Q: The target is the ribonuclease P protein component from Thermicanus, possibly just one domain of it: MRIHRLKKSKDFSLTLKRGRSIADSSLVIYYKKNEESIPFRVGFSVGKKVGKAVERNYYKRILREMMRKYSLRIKNGYDLVIIARVGVREKGYQEIENSLLKLLKKASLLKGDFMV

The starting design is a 63-residue minibinder: NILAEFAEEAADGIEFQYYLRKYIRRQIALNGGKDPERIERKYEREAEPIVKQFEKEEEEAEQ

Folding the sequences together gives this model.
Amino acid sequence: MRIHRLKKSKDFSLTLKRGRSIADSSLVIYYKKNEESIPFRVGFSVGKKVGKAVERNYYKRILREMMRKYSLRIKNGYDLVIIARVGVREKGYQEIENSLLKLLKKASLLKGDFMV
Amino acid sequence: NILAEFAEEAADGIEFQYYLRKYIRRQIALNGGKDPERIERKYEREAEPIVKQFEKEEEEAEQ
């Protein structure tokens, strides 16, 4: 299943400017309601301090795959921006996935029938 | 220039906007929460060339 990317500067800047945010040591999620975003749109960034380009591309790829994996359980009508912070280096794949799901749940971005 | 420092430390336009928005929020808080729109416009105007440079680089990378 293909996810829709939030690519235009105006759209991701508006999400960071007017959206709400939630974070832990490894990830920040900004989110803003946008009724036209069906399915939801998501942009990804990995902080420069996380590592070199190869490492940053790895983290960007796994976050994209996780969002694709859970795409049917994520509420539509949102623009999201996900930023990996340096703390991802201290986490394995499963721990990053757990952080992502926990933050999505705390932000009420999971559909109501999604189980813990 | 603080915005130039953010541009140097950012991996891409998204990370630059992340730094910029945090900085703007801090400036509004330091001003007692007053004039949020004026403070936003000030720094958004100063950031405009940097944002355009990121847009240009990302457009070129897609070609």

Where do they meet?

A: Every structure and outcome here is computed, not measured. On the target, the site combines helical residues, including S9, F12, S13, L16, K17, R18 and K48, with strand residues such as Y30, S45 and I83. It offers a nonpolar patch amid positive charges. The binder lays helix 2 across the patch, while helix 1 and the following loop approach K48, and helix 3 faces S9, K17 and R18.

Q: What does E9R do in the binder's helix 1?

A: It ranks far lower than the start. E9 only grazes the target's K48 and K49, and with arginine there is no reliable model of the complex. A positive charge beside these lysines may be repelled.

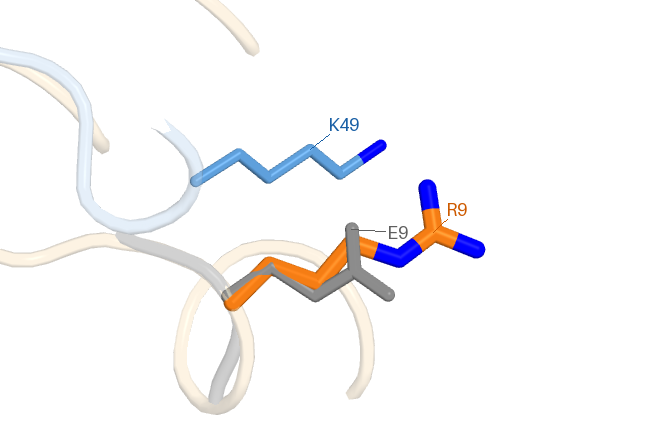
E9R is overlaid on the earlier pose near target K49, with the old side chain gray, the new one orange and target residues blue. Each close-up shows one of several predicted models, with close polar atoms joined by dashes; the text goes by what most predictions agree on, which may be fewer bonds.

Q: And E40Y, in helix 3?

A: The calculation strongly disfavors it. E40 forms a salt bridge with the target's R18, which a neutral tyrosine cannot replace. That loss is a plausible cause, though the variant's placement is too uncertain to tell.

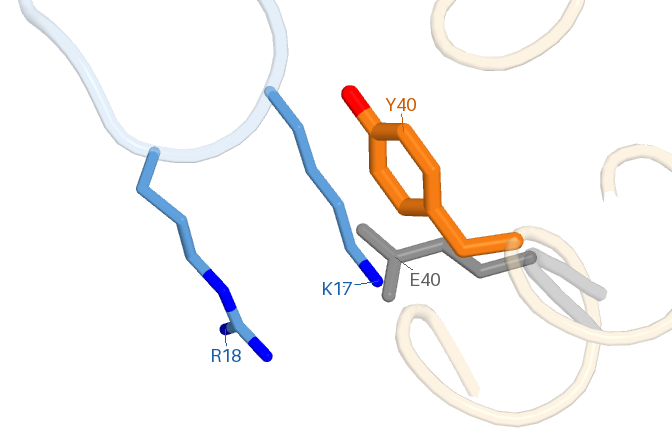
E40Y is shown with target K17 and R18.

Q: How does Y18H fare in helix 2?

A: It ranks higher and becomes the best design so far. Y18 packs against the target's L16, Y30 and I83. Histidine keeps Y30 and I83, trades L16 for V28, and adds a hydrogen bond to Y30. A smaller ring with polar nitrogens seems to suit this spot, where it can both pack and pair with a hydroxyl.

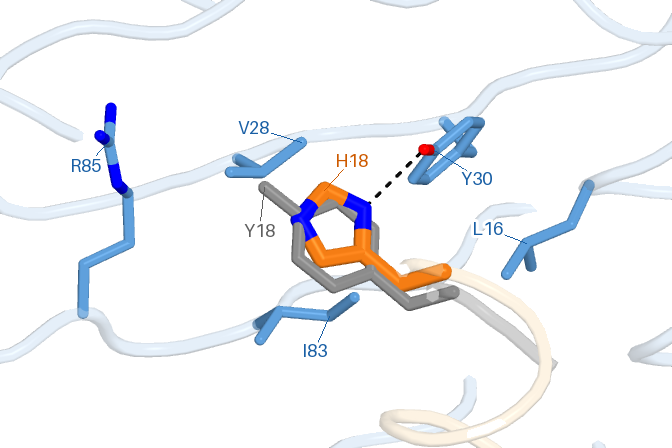
Y18H is shown with target L16, V28, Y30, I83 and R85.

Q: With H18 in place, what about R21K in the same helix?

A: That edit is heavily disfavored. R21 rests against the target's L16 and K17, despite sharing K17's positive charge. Lysine keeps that charge on a more compact group and may offer less packing surface, but no dependable pose emerges to confirm this.

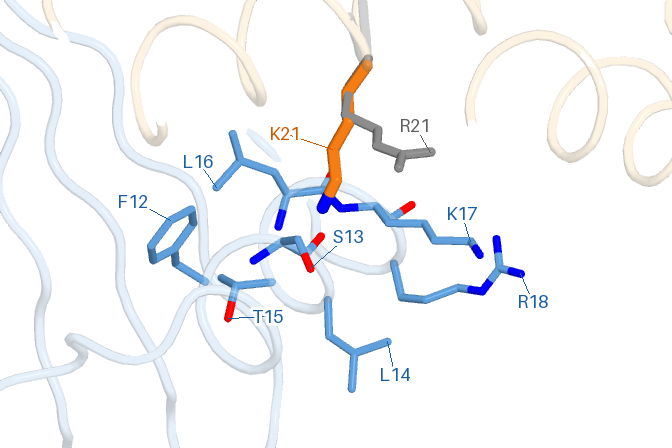
R21K is overlaid on the earlier pose beside target residues F12 through R18.

Q: What happens with R25W, a turn further along?

A: The design ranks much lower. R25 donates hydrogen bonds to the backbone of the target's L16 and K17, whereas tryptophan merely brushes L16 and Y30. The rigid ring apparently cannot stand in for a long, flexible donor.

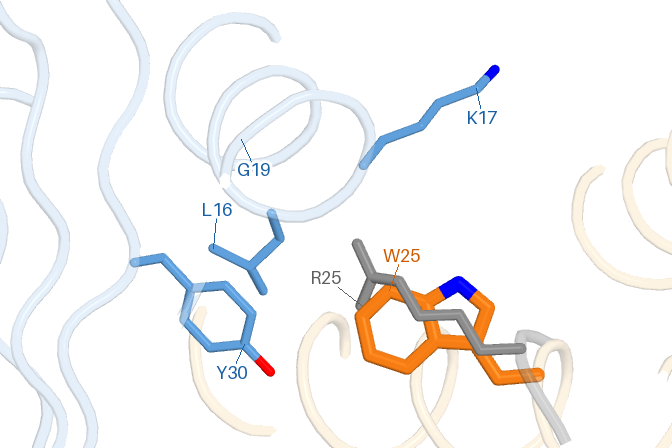
R25W is shown with target L16, K17, G19 and Y30.

Q: And G13L, near the start of helix 2?

A: It is disfavored by a wide margin. Glycine hardly meets the target's F12 and leucine does pack against it, but the binder's Q17 loses its packing on the target's S13. The added bulk may shift the helix, so a new contact need not be a gain.

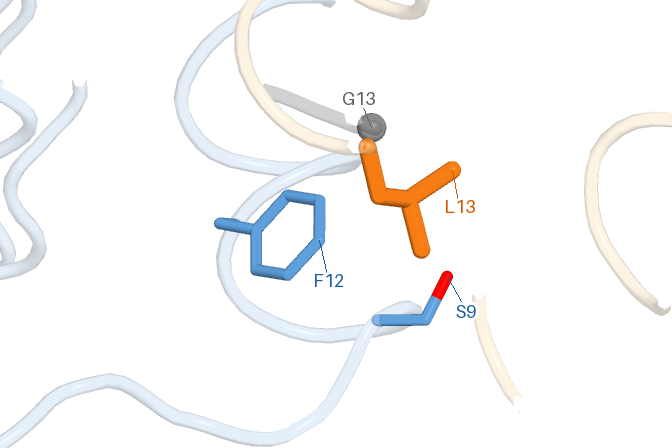
G13L is shown with target S9 and F12.

Q: What does A10E do in the binder's loop?

A: It ranks far below the best design so far. A10 has only a glancing contact with the target's K48. Glutamate might seem a natural partner for that lysine, yet the variant has no trustworthy pose. The contacts do not explain why.

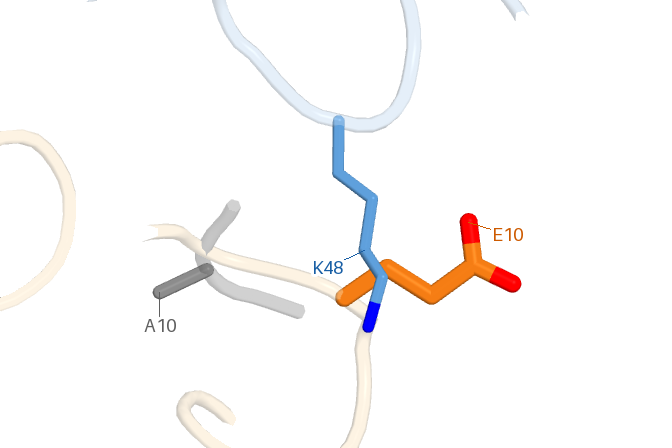
A10E is overlaid on the earlier pose near target K48.

Q: How about E44K in helix 3?

A: The calculation comes down strongly against it. E44 makes a salt bridge with the target's K17, and with lysine the binder cannot be placed reliably. Turning attraction into repulsion is the likely reason.

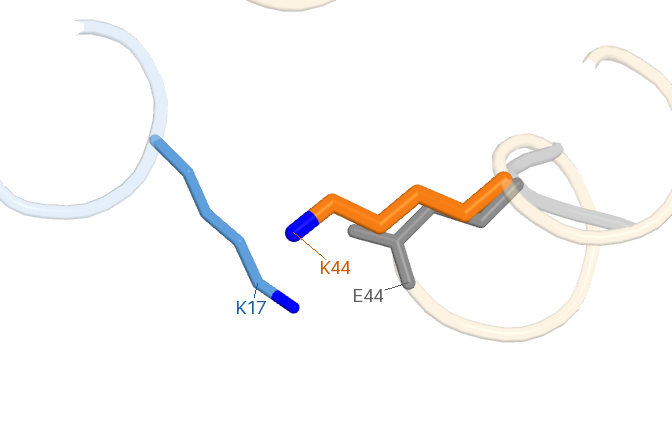
E44K is overlaid on the earlier pose near target K17.

Q: And A11V, in the loop?

A: The ranking falls sharply. A11 nestles against the target's K48 and R56, while the valine variant's position is uncertain. Perhaps the space fits a methyl group but not a branched side chain.

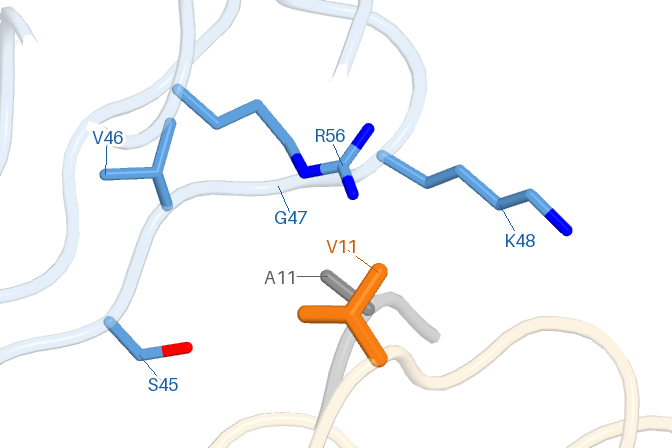
A11V is shown with target S45, V46, G47, K48 and R56.

Q: What comes of R25I in helix 2?

A: It is strongly disfavored, with no convincing model of the complex. Isoleucine's side chain cannot make arginine's hydrogen bonds to the target's L16 and K17 backbone. Together with R25W, this suggests those bonds matter more here than nonpolar bulk.

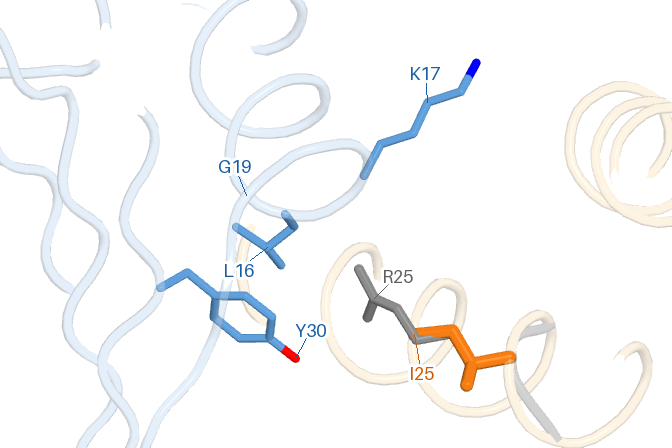
R25I is overlaid on the earlier pose near target L16, K17, G19 and Y30.

Q: What about V51I in helix 3?

A: It ranks lower. Both side chains only skim the target's S9, and the binder's Q17 even gains a hydrogen bond to the target's S13. These contacts leave the drop unexplained.

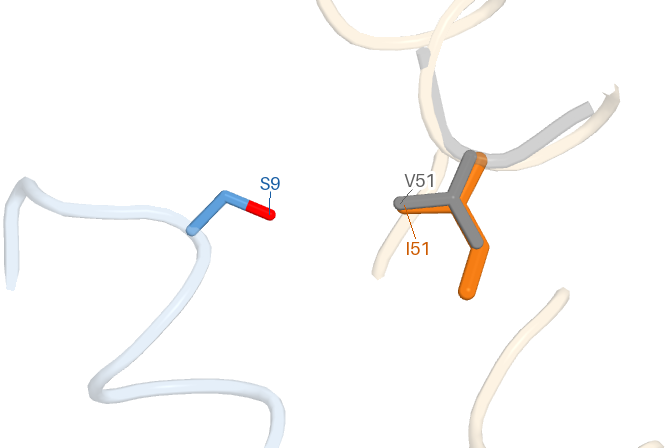
V51I is shown with target S9.

Q: How does I14L fare in helix 2?

A: It ranks far lower. I14 sits among the target's F12, S45, V81 and I83, and leucine yields no reliable pose. The two residues are equal in size but branch differently, so this patch probably selects for shape as well as hydrophobicity.

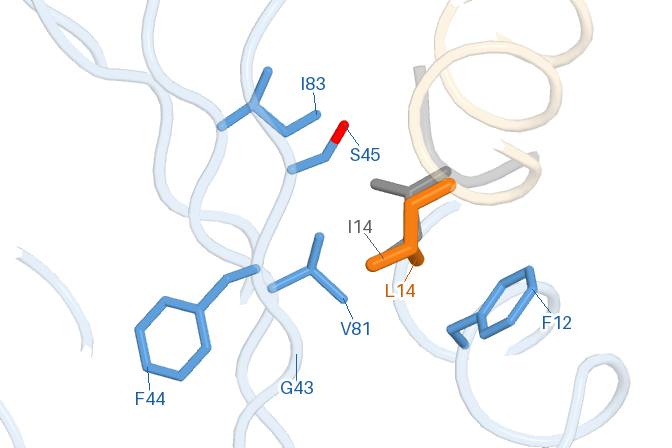
I14L is shown with target F12, G43, F44, S45, V81 and I83.

Q: And E40I in helix 3?

A: The calculation disfavors it heavily, and the variant's placement is uncertain. In the best design so far, E40 only grazes the target's K17, so a broken salt bridge cannot be the whole explanation. With both tyrosine and isoleucine ranking poorly, a negative charge near the target's K17 and R18 may help even without close pairing.

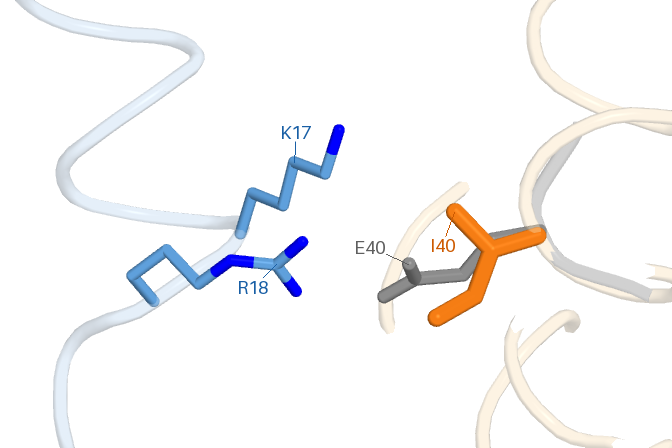
E40I is overlaid on the earlier pose near target K17 and R18.

Q: What does R21Y do in helix 2?

A: It is favored, and joins H18 in the best design so far. Tyrosine keeps the packing on the target's L16 and K17 without putting a like charge beside K17. The binder's Q17 also gains hydrogen bonds to the target's S9 and S13. Given the lysine result, a broad, neutral side chain seems to fit best here.

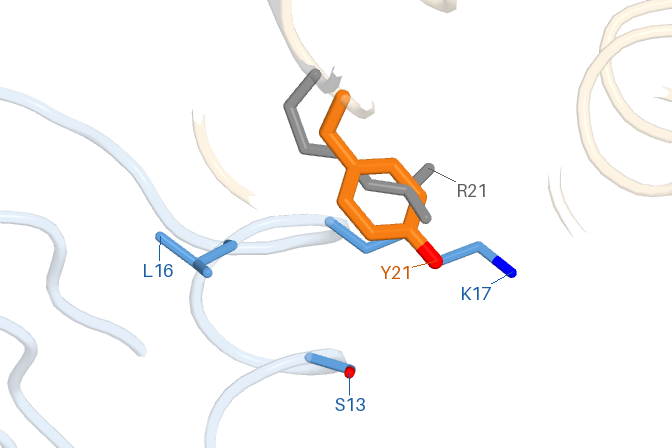
R21Y is shown with target S13, L16 and K17.

Q: With H18 and Y21 both present, what about E9Q in helix 1?

A: The ranking is essentially unchanged, so E9 stays. Glutamine, like glutamate, makes only faint contact with the target's K48. The negative charge looks dispensable, which suggests that E9R suffered from arginine's positive charge or size.

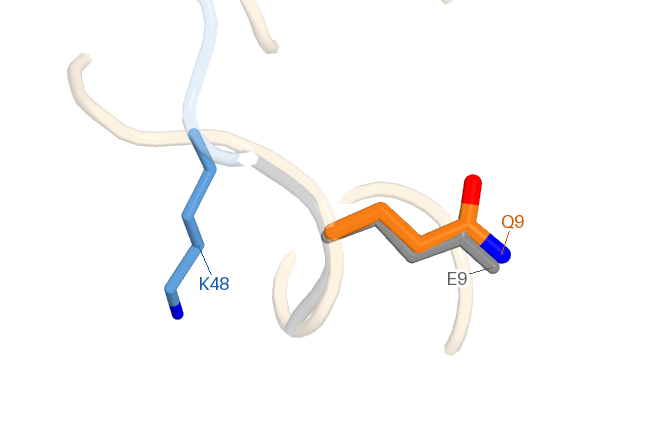
E9Q is shown with target K48.

Q: And E44Q in helix 3?

A: It ranks lower, and E44 is kept. The salt bridge to the target's K17 dwindles to a slight touch, and the binder's E40, which by now also pairs with K17, loses that bridge too. Charge appears to matter here: removing it costs something, and reversing it in the earlier trial cost much more.

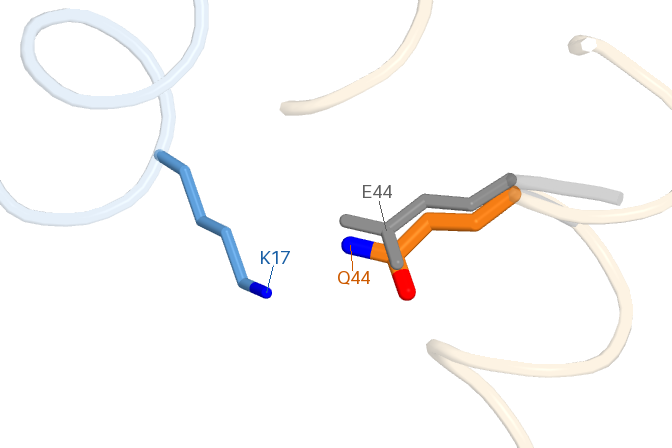
E44Q is shown with target K17.

Q: Which design comes out on top?

A: Y18H/R21Y ranks far higher than the start, and its interface is predicted with confidence: NILAEFAEEAADGIEFQHYLYKYIRRQIALNGGKDPERIERKYEREAEPIVKQFEKEEEEAEQ

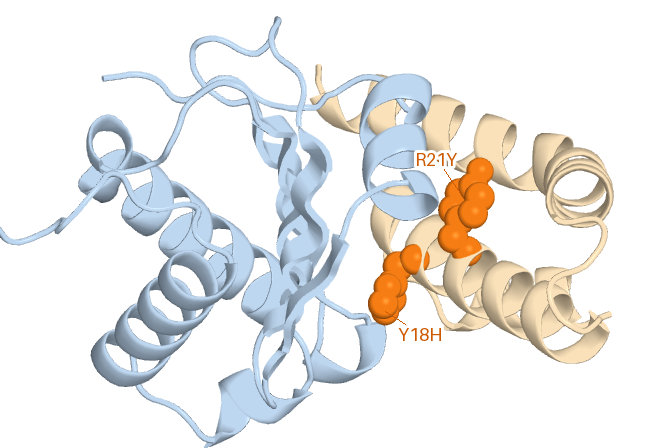
The whole final complex is shown with the target pale blue, the binder pale orange and the side chains that differ from the start as orange spheres.

Q: So what does this target want from a binder?

A: The predictions favor a closely fitted helix 2. That means isoleucine at 14 on the patch around the target's F12, V81 and I83, a small hydrogen-bonding ring at 18 against its Y30, a neutral aromatic at 21 over its L16 and K17, and arginine at 25 reaching their backbone. They also favor glutamates at 40 and 44, facing the target's K17 and R18.

The binder's E8 and E15 hydrogen-bond to the target's K48, D12 to S45, and Q17 and E55 to S9, though no trial edits those positions.

The calculation disfavors larger side chains at binder positions 10, 11, 13 and 51, positive charge at 9, 21 and 44, and nonpolar replacements at 25 and 40. Even conservative swaps such as I14L can rank far lower, so similar chemistry is no guarantee of a similar predicted fit.